The target is a CENP-V/GFA domain-containing protein from Vibrionales, and the sequence used may be a single domain of it. The site spans strands, loops and short helical segments, and mixes nonpolar side chains with polar and charged ones.

Target sequence: MVLGSCLCNAVQFKVTGDFKRIVNCHCNLCRKMNGAAFSTYVAVLQTDFELVTGDLSFCDVTENARKHFCGECGTPIFNSNPKYAGLNILHLGCLDLDLLGELKPDVNIYNESKVSWLENISGLPTFDKAIG

The starting design is a 71-residue minibinder: PIRYSDLEEGIVYDFVLEGVRLRVLREDGDLYLWPSDPDATEEEIIKALSAFYDENIDELWEAGALDDFFQ

Here is the predicted structure of the unmutated complex.
Amino acid sequence: MVLGSCLCNAVQFKVTGDFKRIVNCHCNLCRKMNGAAFSTYVAVLQTDFELVTGDLSFCDVTENARKHFCGECGTPIFNSNPKYAGLNILHLGCLDLDLLGELKPDVNIYNESKVSWLENISGLPTFDKAIG
Amino acid sequence: PIRYSDLEEGIVYDFVLEGVRLRVLREDGDLYLWPSDPDATEEEIIKALSAFYDENIDELWEAGALDDFFQ
């Protein structure tokens, strides 16, 4: 059992069962939808996801993507496909912090759209905390 | 149990999973899966759909049929 939440804790959830896939998506839709260079998702069965506290807002981004988020703080929680219930595509960042270091992506998809600088991110000047 | 690899392009298959009637269509690399059971509750439908993905996740993944869930 894995716990997760939005930033403000108004939304809290749990996931039972195994994570089915952990995916880095580099597509341009996800880049714009999430405001990030790429998105790391965790696919789980809808029956393994349970909202414990709060309610989610949603927006249909495309006919295939419904974005669910905390209406109070805006944290994106998961995407679903309005046509096909059965899977919830969670944002990795909402999961318990103790677990995040243990989760590893299985695959990169839409890699043709990947920002090229990701290949050398470990070569950048690195600080344990903020600069200065 | 019906498997993604058994599906012929463009053919609608009608089947029962978890006591719920479902239909599935493979078309142009996409998967369309929907309930066809007028008596099934939303909870029962979700359970059946989740079971289909659980049973077929590896084949669907390798075929690219889950791409719709990621964009």
């Amino acid at each position: 059992m894995v716990l997760g939440s939005c930033l403000c804790n108004a939304v809290q959830f749990k996931v039972t069962g195994d994570f089915k896939r952990i995916v880095n998506c580099h597509c341009n839709l996800c880049r714009k939808m999430n405001g990030a260079a790429f998105s790391t998702y965790v696919a789980v069965l809808q029956t393994d996801f349970e909202l414990v506290t709060g309610d989610l807002s949603f927006c249909d981004v495309t006919e295939n993507a419904r974005k669910h988020f905390c209406g109070e703080c805006g944290t994106p929680i998961f995407n679903s496909n309005p046509k096909y219930a059965g899977l919830n595509i969670l944002h990795l960042g909402c999961l318990d912090l103790d677990l995040l270091g243990e989760l590893k992506p299985d695959v990169n998809i839409y890699n043709e759209s990947k920002v090229s600088w990701l290949e050398n991110i470990s070569g950048l000047p690195t600080f344990d905390k903020a600069i200065g | 149990p019906i498997r993604y690899s058994d599906l012929e392009e463009g053919i609608v298959y009608d089947f029962v999973l978890e006591g719920v009637r479902l239909r599935v269509l493979r078309e142009d690399g996409d998967l369309y899966l929907w309930p066809s059971d007028p008596d099934a509750t939303e909870e029962e439908i979700i359970k059946a759909l989740s079971a289909f993905y659980d049973e077929n996740i590896d084949e669907l993944w390798e075929a690219g049929a889950l791409d719709d869930f990621f964009q």

The binder meets the target through strand 3, helix 1, helix 2 and its C-terminal residue. All structures and binding outcomes here are computed, not measured. Each round mutates the working design, meaning the best binder so far, and mutations carry forward only if predicted binding improves.

Round 1 tests K47L in helix 1, where the lysine only grazes target T47. Compared with the working design, the mutation produces equivalent predicted binding. The leucine rests against T47, but this small contact apparently adds little, and the binder keeps K47.

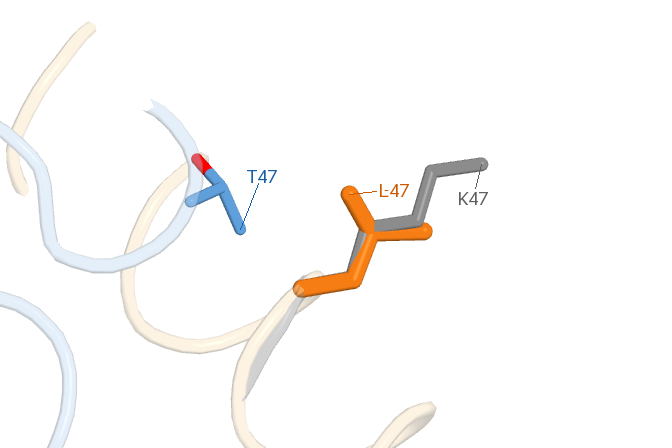
K47L is shown beside target T47, with the old side chain in gray, the new one in orange and the target in blue. Throughout, dashed lines are the polar contacts of just the one model drawn; the description keeps to bonds found in a majority of the models.

Round 2 introduces Q71W at the C-terminus. The glutamine hydrogen-bonds to target T62 through its backbone, and both lies against and hydrogen-bonds to target Y110. With Q71W applied, binding is predicted to be maintained. The tryptophan keeps the Y110 interactions and reaches target C25, L29, C30 and I109, while the T62 bond disappears and binder W61 leaves target V107. Gains and losses may cancel, and Q71 stays.

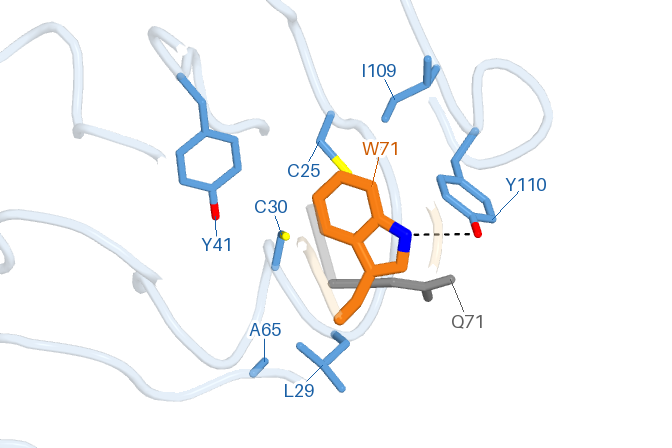
Q71W is shown with target C25, L29, C30, I109 and Y110.

Round 3 makes L31I in strand 3, at a residue whose backbone hydrogen-bonds to target Y84. The variant is expected to roughly equal the working design in binding. The isoleucine only brushes Y84 and the bond is gone, suggesting that it contributes little. L31 is retained.

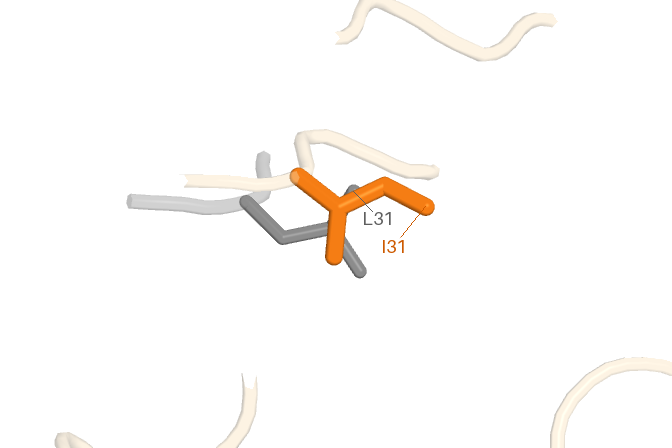
L31I is shown with no target residue near enough to draw.

Round 4 tests Q71Y, again replacing the glutamine that bonds to target T62 and Y110. The variant's modelled binding parallels that of the working design. The tyrosine makes only glancing contact with target L29, N64, A65 and Y110. Binder A65 gains a backbone hydrogen bond to target Y84, while binder W61 and D68 lose their packing against target V107 and N64, respectively. The exchange appears even and is not adopted.

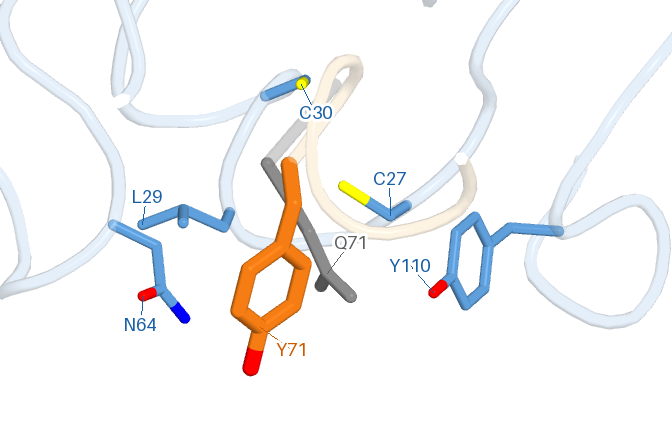
Q71Y is shown with target C27, L29, C30, N64 and Y110.

Round 5 combines D54L and F70L. In helix 1, D54 forms a salt bridge with target K20 and touches L45; in helix 2, F70 sits among target V23, Y41, I89 and I109. The pair is predicted to be very harmful to binding and is discarded. The binder cannot be placed reliably, so no new contacts can be read. Either the lost charge or the lost ring could be responsible.

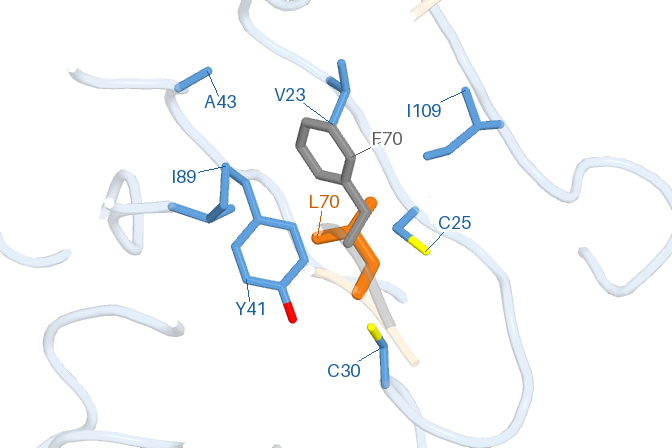
F70L, one of the two mutations, is shown with target V23, Y41, I89 and I109.

Round 6 places D68S in helix 2, where the aspartate lies against target N64. The mutation produces computed binding equivalent to the working design's. The serine still touches N64 and adds a hydrogen bond to target N81, which may be worth little more than the bond to water it replaces. D68 stays.

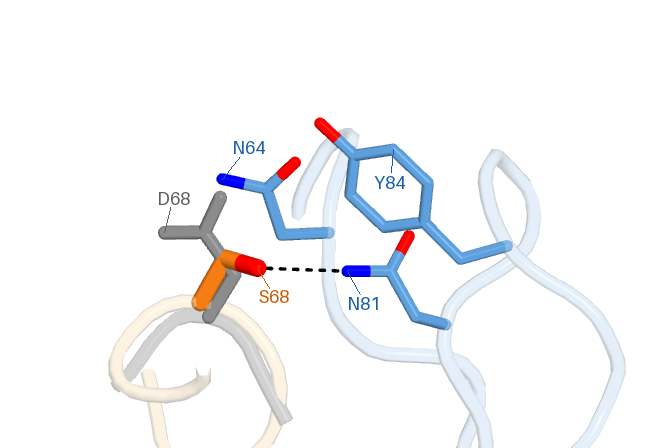
D68S is shown with target N64, N81 and Y84.

Round 7 tests Q71P, replacing the binder's partner for target T62 and Y110. With proline in place, predicted binding is maintained. The ring contacts target C30, M33, A65 and N79. Binder D68 gains a backbone hydrogen bond to target N81, and binder L31 loses its bond to target Y84. The terminus seems able to settle in several ways of similar value, and Q71 is kept.

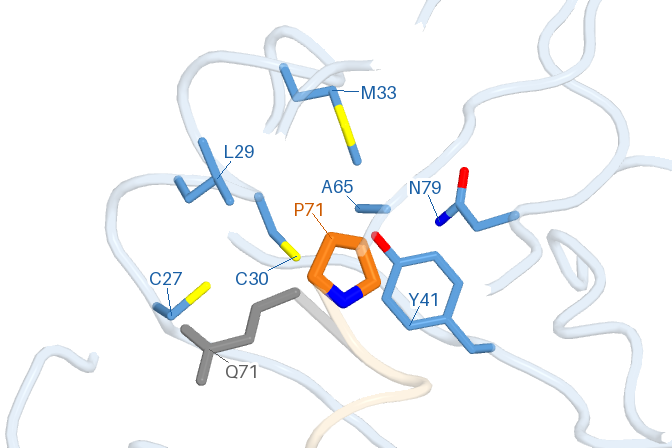
Q71P is shown with target C30, M33, A65 and N79.

Round 8 introduces I57E in helix 1, where the isoleucine leans on target K20. The variant is expected to fall short of the working design in binding and is dropped. Its placement on the target is too uncertain for contacts to explain the loss. Although glutamate could pair with lysine, this position may need nonpolar surface more than charge.

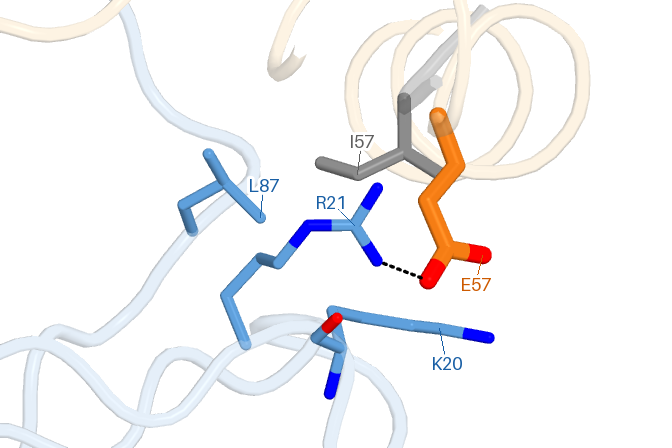
I57E is shown with target K20, R21 and L87.

Round 9 makes S50R in helix 1. The serine sits against target T47 and hydrogen-bonds to the backbone of target G86. In predicted binding, the variant underperforms the working design by a wide margin. No dependable bound arrangement emerges, but a long, charged arginine plausibly cannot fit where serine approaches the target backbone so closely. S50 remains.

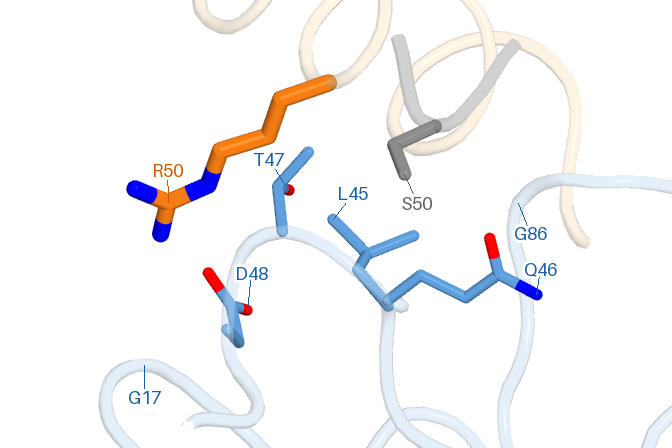
S50R is shown with target L45, Q46, T47 and G86.

Round 10 pairs Y53F in helix 1 with F69L in helix 2. The tyrosine contacts target G86 and L87, and the phenylalanine contacts target N81, Y84, L87 and I89. Together the mutations are predicted to benefit binding, and both enter the working design.

Binder F53 adds target Y84 to the tyrosine's contacts. Binder L69 touches target S80, N81, Y84 and I89, and its backbone hydrogen-bonds to N79. In strand 3, L31 loses its bond to target Y84, but D30 gains a salt bridge with target K83 and a hydrogen bond to N64, despite nearing the like-charged E63. Removing a hydroxyl and trimming a ring may seat the binder better around target Y84, though this round cannot separate the two effects.

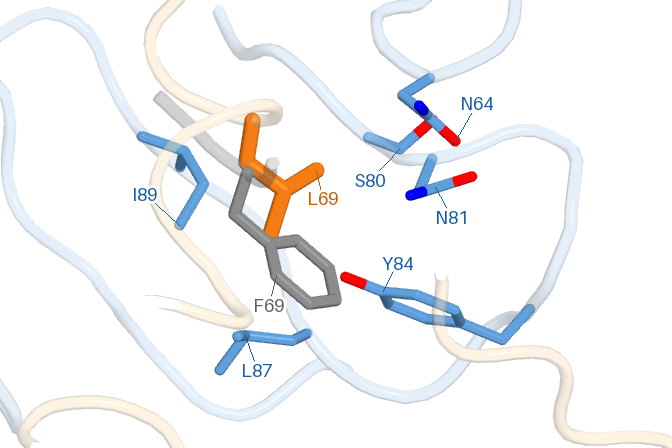
F69L, one of the two mutations, is shown with target S80, N81, Y84, L87 and I89.

Round 11 tests L33I in strand 3, where the leucine shares a backbone-to-backbone hydrogen bond with target K83 and touches Y84. The mutation produces about the same predicted binding as the working design. The isoleucine keeps only the Y84 contact, and binder D30 loses its bonds to target N64 and K83. These polar links therefore seem individually minor. L33 stays.

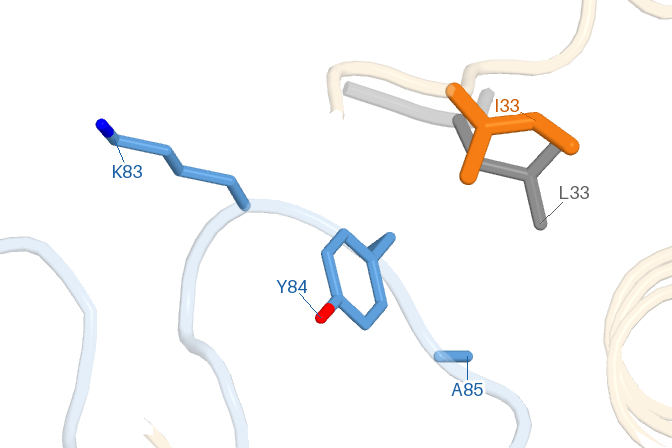
L33I is shown with target K83, Y84 and A85.

Round 12 introduces D68Y at an aspartate that now both touches and hydrogen-bonds to target N64. With D68Y applied, modelled binding is reduced. The tyrosine lies against target Y84 instead, binder D30 parts from target E63, N64 and K83, and binder L31 regains its bond to Y84. Since serine was tolerated earlier, bulk is a likelier cause than lost charge. The mutation is rejected.

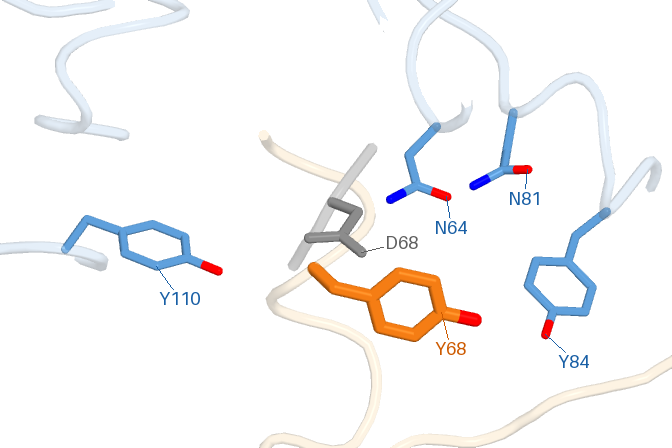
D68Y is shown with target N64, N81, Y84 and Y110.

Round 13 changes two neighbors in helix 2 through L69H and F70I. L69 bonds to target N79 and touches S80, N81, Y84 and I89, while F70 contacts target V23, C25, Y41, I89 and I109. The variant is expected to fall far short of the working design in binding and is set aside. The histidine keeps only N81 and Y84, and the isoleucine loses V23 and C25 while taking over the backbone bond to N79. Binder D30 also loses its polar partners. Thinner nonpolar packing is a likely cause, but neither mutation can be blamed alone.

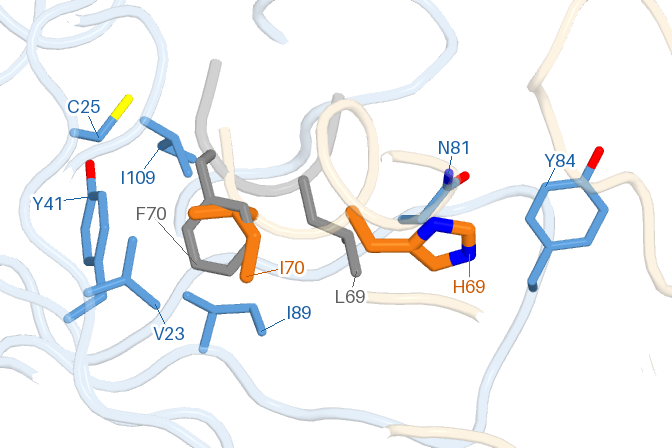
L69H and F70I are shown with target V23, C25, Y41, N81, Y84, I89 and I109.

Round 14 applies F70L alone, replacing the ring that meets target V23, C25, Y41, I89 and I109. The variant's predicted binding parallels the working design's, and F70 is retained. Leucine holds all of those contacts except C25, so an aromatic ring appears unnecessary. This points toward D54L as the problem in round 5, although the surrounding design has since changed.

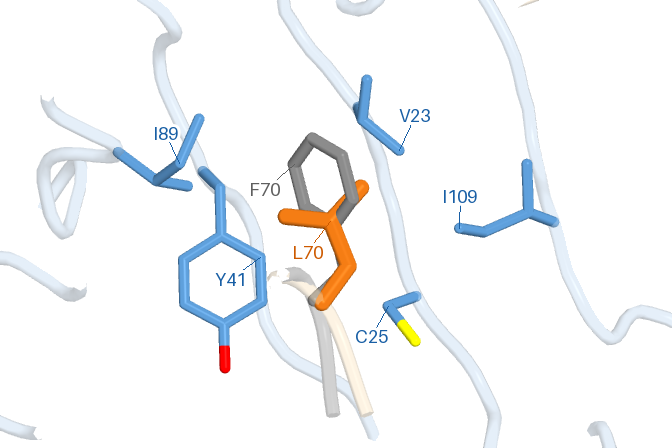
F70L is shown with target V23, C25, Y41, I89 and I109.

Round 15 makes L49A in helix 1, where the leucine rests on target A85. The mutation is computed to be highly beneficial for binding and joins the working design. The alanine still touches A85, and binder L69 gains contact with target L87. A smaller side chain may let the helices settle more comfortably, but the contacts alone do not explain so large a gain.

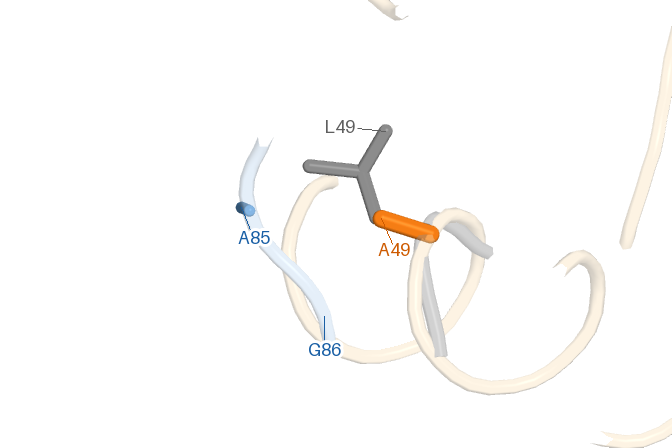
L49A is shown with target A85 and G86.

Round 16 tests F53Y, restoring a hydroxyl to the ring that lies against target Y84, G86 and L87. Compared with the working design, it produces much looser predicted binding. The tyrosine loses Y84, and binder D30 separates from target E63, N64 and K83. The hydroxyl is probably costly to bury here, which suggests that Y53F contributed in round 10. F53 stays.

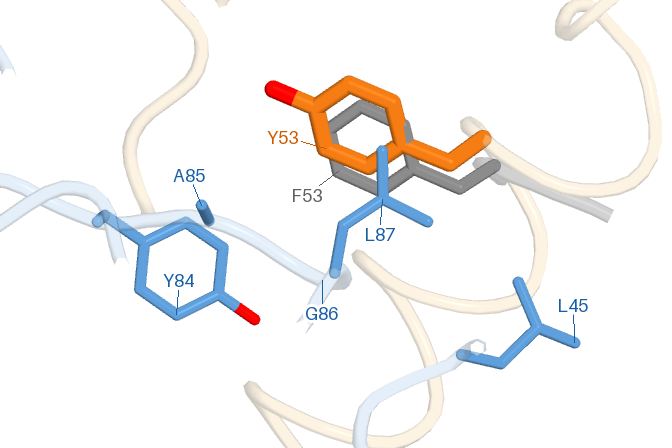
F53Y is shown with target L45, Y84, A85, G86 and L87.

Round 17 combines D54I and D67V. D54 pairs with target K20 and touches L45, whereas D67 in helix 2 only skims target I109 and Y110. With both applied, binding is predicted to be sharply reduced, and neither is kept. The isoleucine retains L45 without the salt bridge, and the valine meets Y110. Binder S50, I57 and W61 gain packing, while F70 loses target C25. Together with round 5, this suggests that the salt bridge matters, though D54 has not been changed alone.

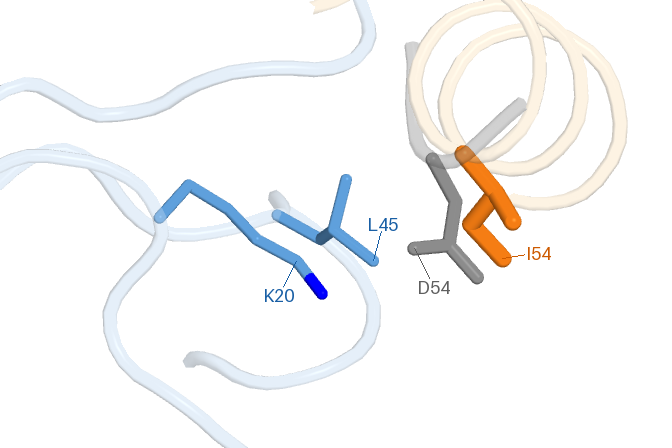
D54I, one of the two mutations, is shown with target K20 and L45.

Round 18 introduces W61F in helix 1, where the tryptophan covers target R21, V23 and V107. The variant is expected to surpass the working design in binding, and replaces it. Phenylalanine reaches the same residues, while binder F70 and Q71 lose packing against target C25 and Y110, respectively. The contacts offer no clear reason for the gain; the smaller ring may simply fit more easily.

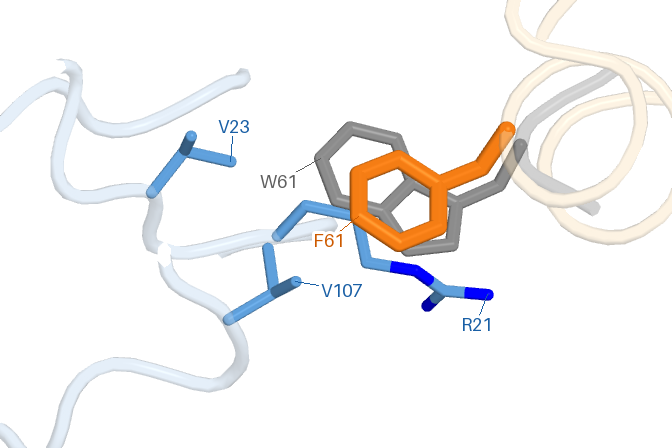
W61F is shown with target R21, V23 and V107.

Round 19 tests F53E at the ring that contacts target Y84, G86 and L87. In modelled binding, the variant greatly underperforms the working design, so F53 is kept. The glutamate touches the same residues and even hydrogen-bonds to the backbones of G86 and L87, while binder D30 loses its bond to target N64 and its packing against K83. The new bonds probably cannot repay the cost of taking a charge out of water.

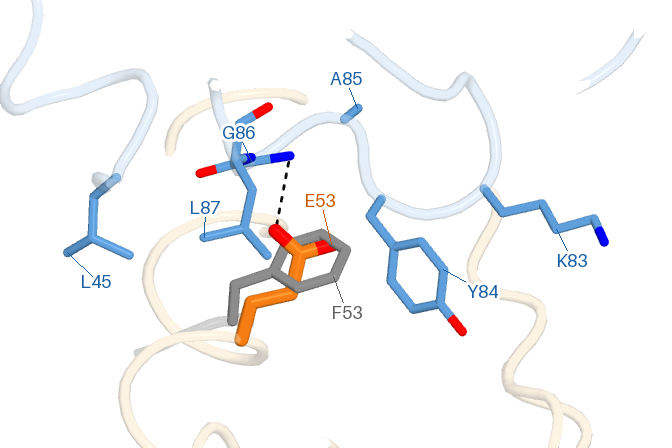
F53E is shown with target K83, Y84, G86 and L87.

The best design overall comes from round 18 and carries L49A, Y53F, W61F and F69L. Its interface is modelled with confidence, and it is predicted to bind far better than the starting design.

Final sequence: PIRYSDLEEGIVYDFVLEGVRLRVLREDGDLYLWPSDPDATEEEIIKAASAFFDENIDELFEAGALDDLFQ

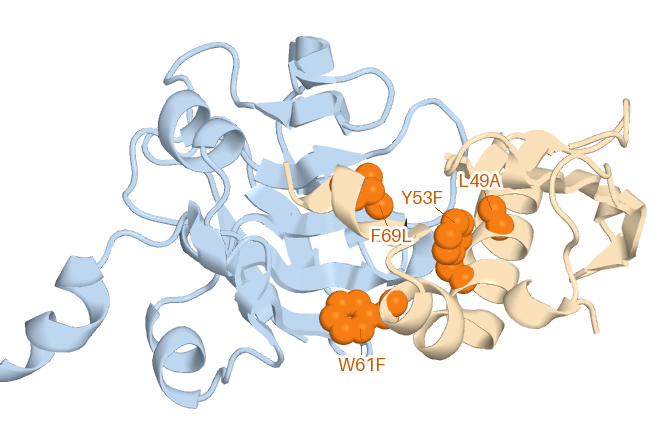
The final complex is shown with the target in pale blue, the binder in pale orange and the side chains that differ from the start as orange spheres.

The predictions favor a binder that lays moderately sized nonpolar side chains across this site. Binder F53 covers target Y84, G86 and L87, and binder F61, preferred to tryptophan, covers target R21, V23 and V107. In helix 2, L69 meets target Y84 and I89, and either phenylalanine or leucine at position 70 fills the patch formed by target V23, Y41, I89 and I109. Small residues are favored where helix 1 passes target A85 and G86, namely alanine at 49 and serine at 50. Binder D54 and D58 pair with target K20 and R21; the first appears worth preserving, and the second is untested.

The predictions disfavor tyrosine or glutamate at binder position 53, arginine at 50, glutamate at 57, tyrosine at 68, histidine at 69 combined with isoleucine at 70, and both double mutations that remove D54. Binder positions 31, 33, 47 and 71 tolerate the substitutions tried without improving. On this target, matching side-chain size and polarity along the helices does more for predicted binding than adding contacts at the edges.